# Side-chain substitutions in a nanobody against ferrous iron transport protein A

The target, ferrous iron transport protein A from Eubacteriales: MKENLHATKKANALCDLKKGQFGCVNGLDSSEGMNRRLQDIGLIEGTTVECVQLSPGGELAAYLVRGAVMALRTEDAAKVYINKM

The starting nanobody (VHH): QVQLQESGGGLVQAGGSLRLSCVASGRITSRYLMVWFRQAPGKERKFVAAILIGDTSYAESVKGRFTISRDNAKNTVHLQMNSLKPEDTAVYYCHSVDMDTQKYYWGKGTQVTVSS

Predicted starting complex, target first:
């Protein structure tokens, strides 16, 4: 968990990206196993991520990370911290 | 379970057009995100376009030149590629993501070569 007391009171999360918006990963706050899986597919600090689609129900979104698209549930995306670009 | 097969690749002169097709063997529903990626030799695979239902997304390098569409009755996704450039040369892959189950499927690819 990373906290920046000067920057914001609430960290921006991956789930805050709308379609077409970009973010730069700055931390993960999921379980140890989930964090490892997310890091293995490229969600590590400094990585640029784009939200390329939202599901109709809003429960999932598709994110472009380098050469892969991943679907994450909102609850999981909420634990991936980003700086919006 | 879904199997994807691309077709429509080939050799074309710069400025020309090609239409790629991706036929799915299993039923694709409105919950499937359908994606085109491309990979040039020795380069990383890159996103080209995606469609979920009728909502589309494009890589900046192809906006205005490429159009993704889907025909759910035929279980087919298309990529219309206009104003082709030599830098569009790549193997184009069809990719699908089941947004309900988070299962992922890849096609075997079709070669597009754009000569100058």
């Amino acid at each position: 968990m990373k906290e920046n007391l000067h920057a914001t009171k609430k960290a921006n999360a991956l789930c805050d990206l709308k379609k077409g918006q970009f973010g730069c990963v700055n931390g993960l706050d999921s379980s140890e196993g989930m964090n490892r899986r997310l890091q293995d597919i490229g969600l590590i600090e400094g990585t640029t991520v784009e939200c390329v689609q939202l599901s109709p129900g809003g429960e999932l979104a598709a994110y472009l990370v380098r050469g892969a698209v991943m679907a994450l549930r909102t609850e999981d995306a909420a634990k991936v911290y980003i700086n919006k670009m | 379970q879904v199997q994807l097969q691309e077709s429509g690749g080939g050799l074309v002169q710069a400025g020309g057009s090609l239409r790629l097709s991706c036929v799915a063997s299993g039923r694709i529903t409105s919950r499937y995100l359908m994606v085109w990626f491309r990979q040039a030799p020795g380069k990383e695979r890159k996103f080209v376009a995606a469609i979920l239902i009728g909502d589309t997304s494009y890589a900046e390098s192809v906006k205005g030149r490429f159009t993704i569409s889907r025909d759910n009755a035929k279980n087919t996704v298309h990529l219309q590629m206009n104003s082709l450039k030599p830098e569009d040369t790549a193997v184009y892959y069809c990719h699908s993501v089941d947004m309900d189950t988070q299962k992922y499927y890849w096609g075997k690819g079709t070669q597009v070569t754009v000569s100058s």

The site comprised target strand residues V52–L54, L60–A62, L64 and A68–L72, with loop residues K19, S55, P56 and G67. In the starting design, the binder's framework covered a largely nonpolar patch around target L64, CDR1 and CDR2 met target Q53, and CDR3 reached target L60, M70 and A71. Numbering is sequential along each chain, not by an antibody scheme.

All structures here were computed, and each outcome describes how binding was predicted to change, with nothing measured. Every round was built on and compared with the baseline, the best design up to that point.

## Round 1

R31M and L33T, both in CDR1, ranked lower than the starting design, which remained the baseline. Binder R31 had only grazed target S55, P56 and L60, and methionine found no lasting contact. Binder L33 had packed against target Q53, whereas the shorter, more polar threonine merely brushed Q53 and A62. Binder D55 also stopped packing on Q53. New contacts from binder A50, H95 and V97 evidently did not compensate.

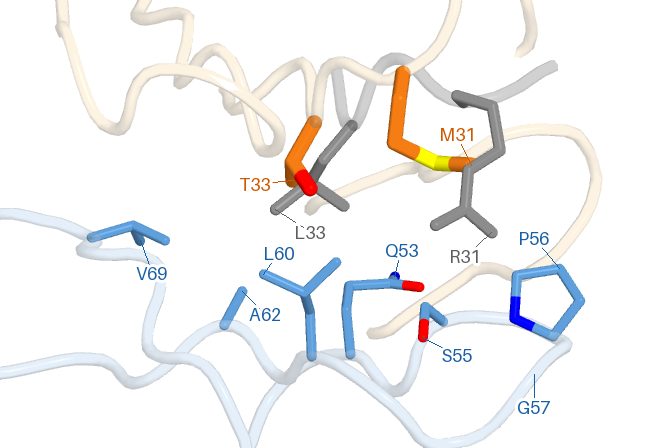
Binder L33T and R31M near target Q53, S55, P56 and L60, with old side chains gray, new ones orange and target residues blue. Each close-up shows one of several predicted models, with close polar atoms joined by dashes; a bond that most other predictions lack is treated as absent in the text.

## Round 2

H95L and M99T in CDR3 were far inferior by the score and were discarded. The variant could not be placed reliably on the target. Binder H95 had hardly touched target V69, but M99 had packed against target L60, A61 and A71. Threonine lacks methionine's flexible, nonpolar reach, a plausible cause, although H95L may have contributed.

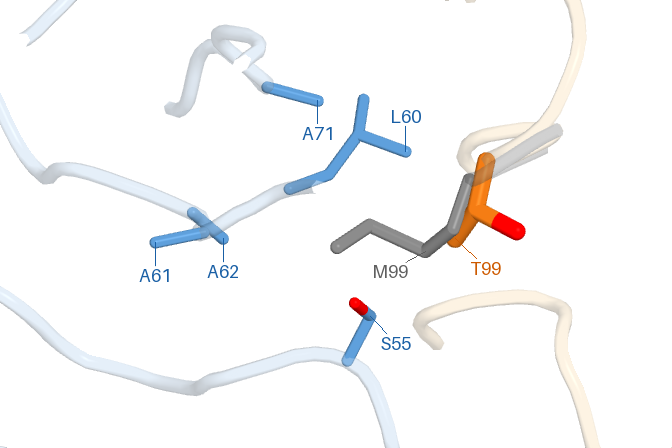
Binder M99T, laid onto the earlier design's pose, near target L60, A61 and A71.

## Round 3

With R31G in CDR1 and L52I in CDR2, the design ranked far lower, and the baseline stood. No dependable binding pose emerged. Glycine removed the light contacts of binder R31 and may have loosened the loop. Binder L52 had rested on target Q53, and isoleucine, though equal in size, branches closer to the backbone and might not fit the same space.

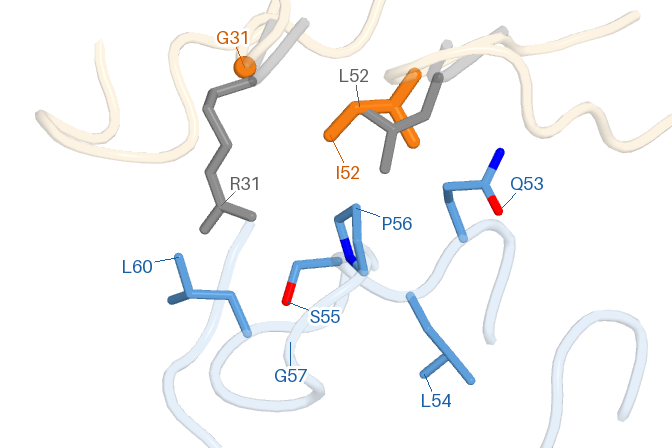
Binder L52I and R31G near target Q53, S55, P56 and L60.

## Round 4

R31H in CDR1 and T56P in CDR2 ranked higher, and both entered the baseline. Binder H31 made no persistent contact, P56 kept threonine's backbone hydrogen bond to target K19, and M99 lost its packing on target A71. These contacts do not explain the gain. Proline restricts the backbone and may have steadied CDR2, but neither substitution was tested alone.

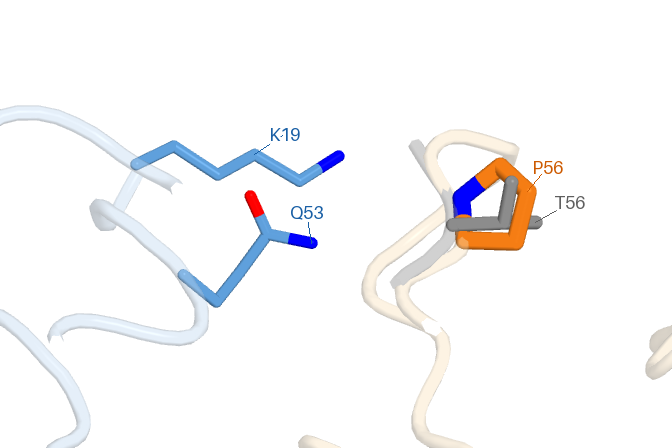
Binder T56P beside target K19 and Q53.

## Round 5

G54D in CDR2 and D100R in CDR3 were superior by the score and were carried forward. Binder position 54 had no stable target contact before or after. At binder position 100, the backbone hydrogen bond to target R73 survived the charge reversal, as a main-chain bond can. With these contacts unchanged, the source of the improvement was unclear.

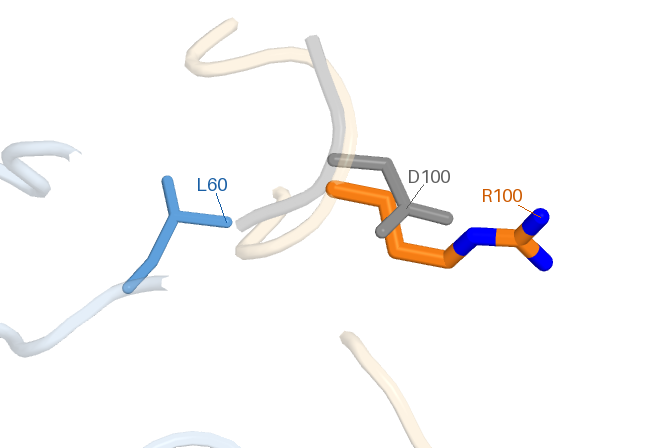
Binder D100R with target L60.

## Round 6

V35W in CDR1 and L52F in CDR2 ranked far below the baseline and were dropped. Binder V35 had lightly touched target V69, and L52 had packed on target Q53. With bulky aromatic rings at both positions, the model found no convincing pose, perhaps because the interface had too little room for them.

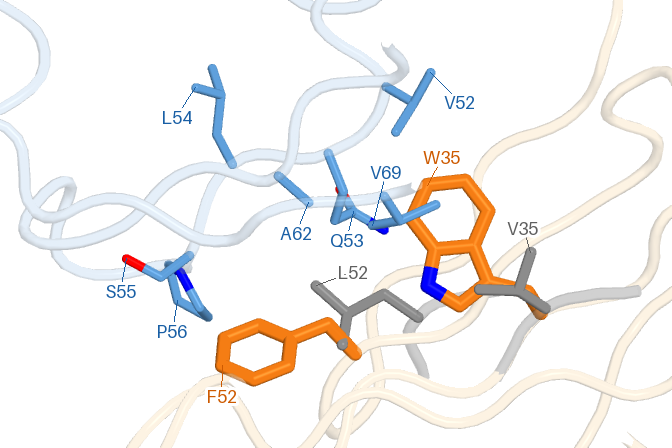
Binder L52F and V35W near target Q53 and V69.

## Round 7

The pair D55T in CDR2 and Q102E in CDR3 proved far inferior by the score, leaving the baseline unchanged. Binder D55 had formed a salt bridge with target K19. Neutral threonine kept the backbone hydrogen bond to target Q53 and packed against that residue, but lost the charge pair.

Binder Q102 had packed on target L60 and hydrogen-bonded to the backbone of target A71, whereas glutamate only skimmed A71 and R73. Glutamine's amide can donate a hydrogen bond to a backbone carbonyl, which a charged carboxylate cannot.

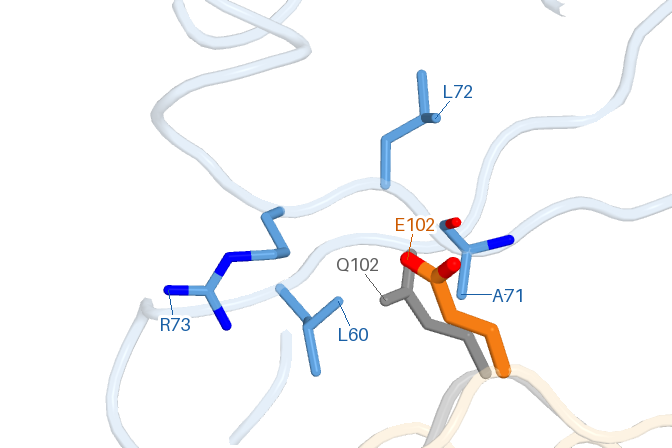
Binder Q102E near target L60, A71 and R73.

## Round 8

L33N in CDR1 with D55W in CDR2 ranked far lower and was set aside. Its placement on the target was uncertain. Asparagine replaced the nonpolar surface that binder L33 had laid against target Q53, while tryptophan put a large neutral ring where binder D55 had paired with target K19. Either change could have undermined this edge of the site.

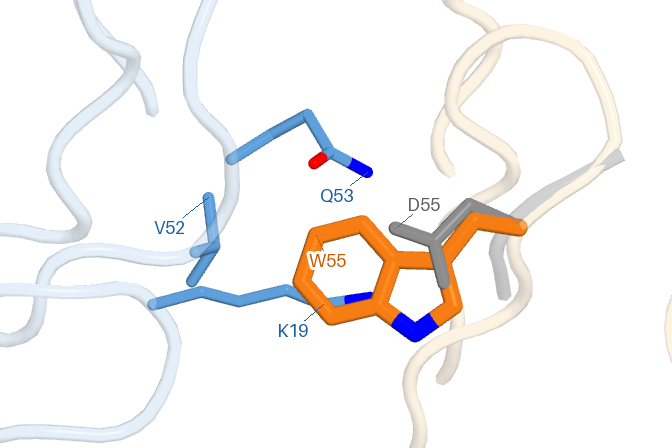
Binder D55W, laid onto the earlier design's pose, beside target K19, V52 and Q53.

## Round 9

S30D in CDR1, combined with Q102E in CDR3, was inferior by the score and was not kept. Binder position 30 had no sustained target contact as either residue. Binder E102 again lost glutamine's hydrogen bond to target A71 and its packing on target L60, only brushing these residues and R73. That made Q102E the likelier cause.

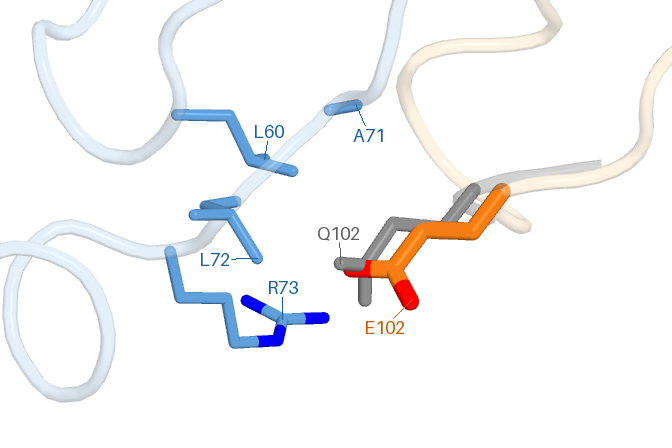
Binder Q102E alongside target L60, A71, L72 and R73.

## Round 10

L33V in CDR1 and the reversion P56T in CDR2 ranked far lower, so the baseline retained leucine and proline. Binder V33 still packed on target Q53, and T56 kept the backbone hydrogen bond to target K19. Binder V35 and H95 even gained contacts with target V69, as did V97 with target A71. The contacts left the decline unexplained, though a shorter side chain or a more flexible CDR2 might have mattered.

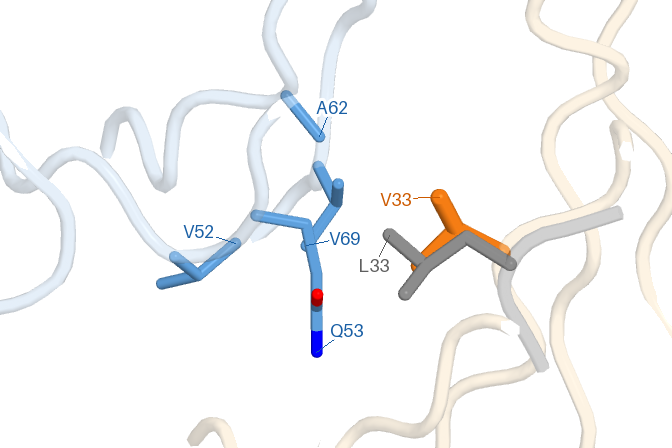
Binder L33V near target Q53, A62 and V69.

## Round 11

D55Q in CDR2 and H95M in CDR3 gave a design far inferior by the score, and neither was adopted. Binder Q55 preserved the backbone hydrogen bond to target Q53 but, being uncharged, lost the salt bridge to target K19. Binder M95 packed on target V69, which histidine had scarcely reached. Meanwhile, binder framework residues F37 and R45 lost their contacts with target G67. Better packing in one place apparently could not offset these losses.

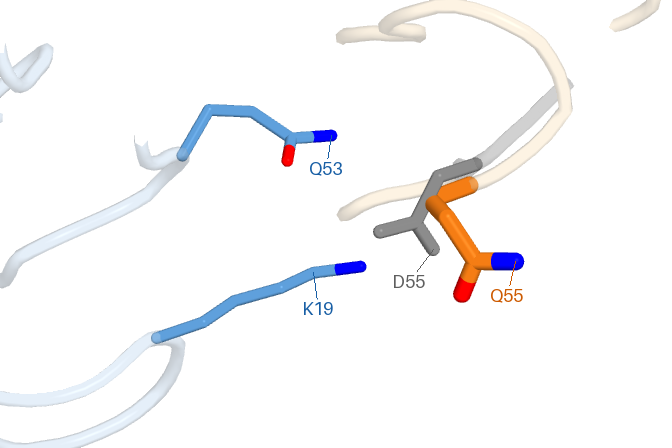
Binder D55Q beside target K19 and Q53.

## Round 12

S57D in CDR2 and V97L in CDR3 ranked lower, and the baseline held. Binder S57 had hydrogen-bonded to the backbone of target V52. Aspartate lost that bond and lay against target K19, but also near target E50, a potentially repulsive like charge.

Binder L97 packed on target V69, M70 and A71, where valine had made only glancing contact. However, binder Q102 and Y104 both lost hydrogen bonds to the A71 backbone, possibly because the larger residue shifted CDR3.

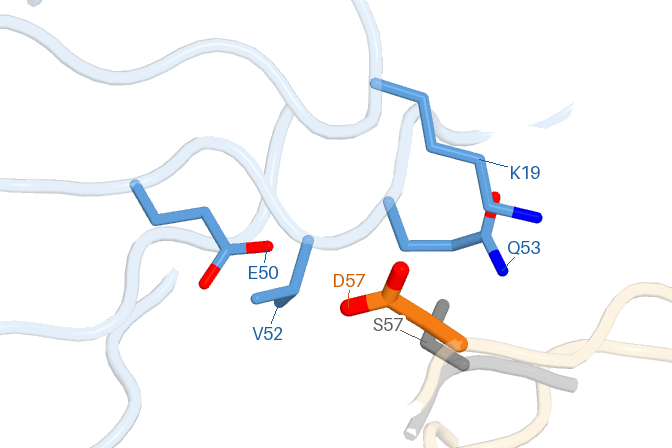
Binder S57D near target K19, E50 and V52.

## Round 13

Q102E and Y104D, both in CDR3, ranked far lower and were rejected. Binder E102 packed on target A71, but lost glutamine's hydrogen bond and L60 contact and approached the like-charged target D76. Binder Y104 had packed on target M70 and hydrogen-bonded to the A71 backbone, while the short aspartate held no contact. Acidic side chains seemed poorly suited to this stretch of nonpolar groups and exposed backbone.

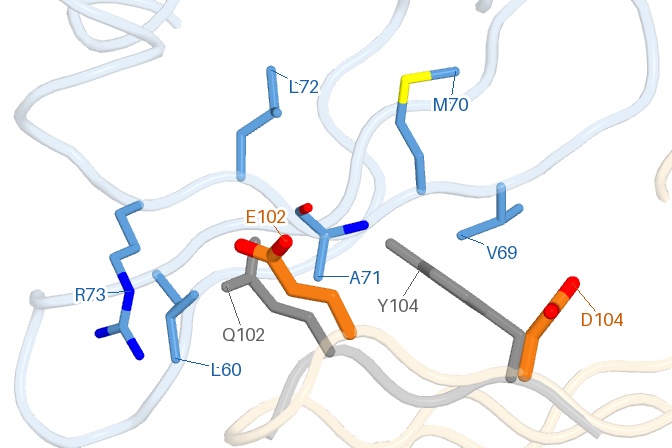
Binder Q102E and Y104D near target L60, M70 and A71.

## Round 14

By the score, S57Q in CDR2 with M99V in CDR3 was far inferior, and the baseline stayed. No trustworthy pose was obtained. Glutamine may have been too long to reproduce the bond from binder S57 to the target V52 backbone. Binder M99 had spanned target S55, L60, A61 and A62, a surface that valine, like threonine earlier, was probably too short to cover.

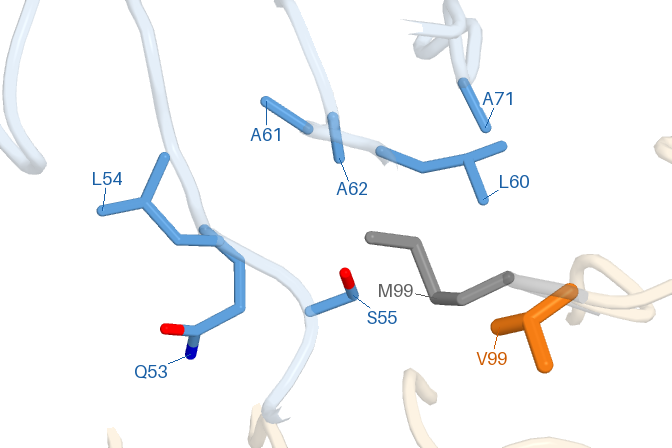
Binder M99V, laid onto the earlier design's pose, near target S55, L60, A61 and A62.

## Round 15

Y32T in CDR1 and D98N in CDR3 ranked higher and joined the baseline. Neither binder position contacted the target consistently, before or after. Removing an aromatic ring and a negative charge might have altered loop shape or electrostatics, but the contacts offered no explanation.

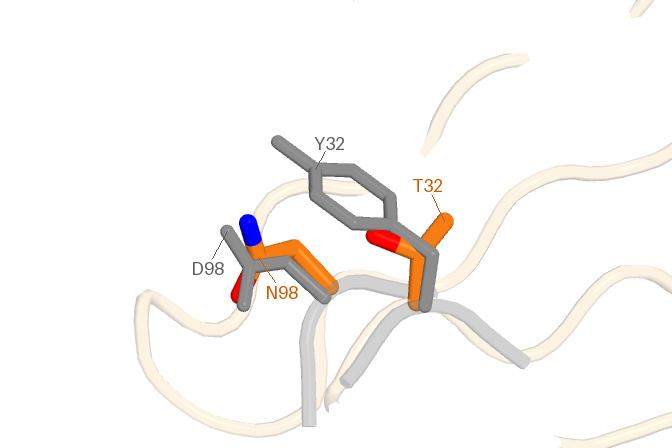
Binder Y32T and D98N, with no target residue close enough to be drawn.

## Round 16

A50S and L52Y in CDR2 were far inferior by the score and were not retained. Binder S50 grazed target Q53, where alanine had made no regular contact. Binder Y52 extended leucine's packing on Q53 to target S55 and P56, while binder V35 gained packing on target V69 and binder S57 a hydrogen bond to target K19. Yet binder F47 lost its packing on target V52, and M99 on target A71. The larger ring may have displaced the binder.

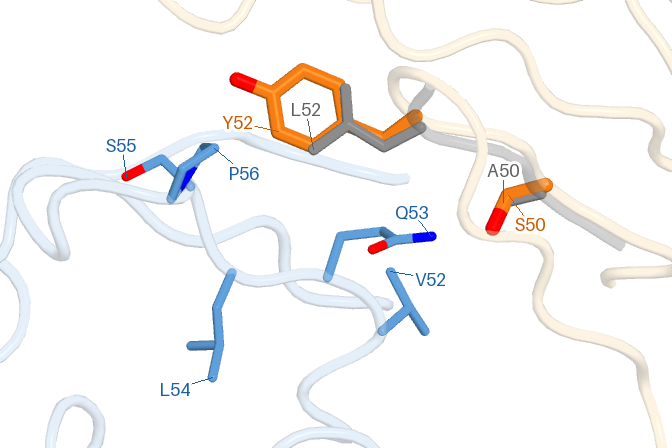
Binder L52Y and A50S near target Q53, S55 and P56.

## The final design

The best design overall came from round 15 and carried R31H, Y32T, G54D, T56P, D98N and D100R: QVQLQESGGGLVQAGGSLRLSCVASGRITSHTLMVWFRQAPGKERKFVAAILIDDPSYAESVKGRFTISRDNAKNTVHLQMNSLKPEDTAVYYCHSVNMRTQKYYWGKGTQVTVSS

It ranked far higher than the start, with a confidently predicted interface. In this model, binder H31 packed on target P56. The gains came from positions with little side-chain contact with the target, and always in pairs, so no single substitution could be credited.

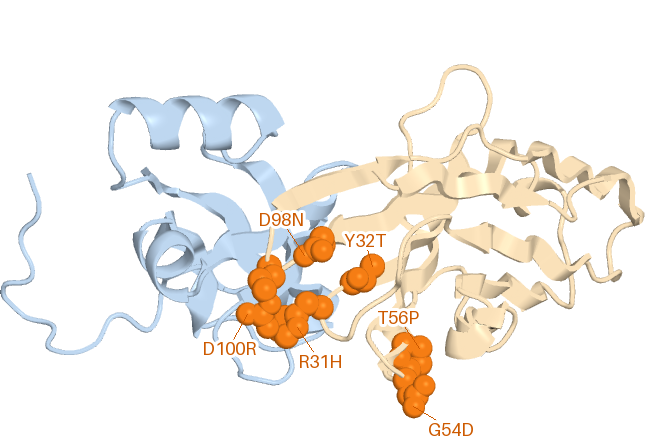
The whole final complex, with the target pale blue, the binder pale orange and side chains that differ from the start as orange spheres.

## What the predictions favor

In CDR1 and CDR2, the predictions favor leucines at binder positions 33 and 52 against target Q53, an aspartate at 55 opposite target K19, and a small hydrogen-bonding serine at 57 for the target V52 backbone. Proline at binder position 56 is compatible with the backbone bond to K19.

In CDR3, they favor a long, nonpolar methionine at 99 over target L60–A62, a glutamine at 102 bonding to the target A71 backbone, and a tyrosine at 104 reaching target M70 and A71. Binder framework residues F37 and F47, which were never varied, supply aromatic packing around target L64.

The changes to avoid, judging from paired substitutions, are removing the charge at binder position 55, shortening 33 or 99, reshaping or enlarging 52, and placing acids at 57, 102 or 104. Extra packing did not improve predicted binding when existing contacts were lost along with it.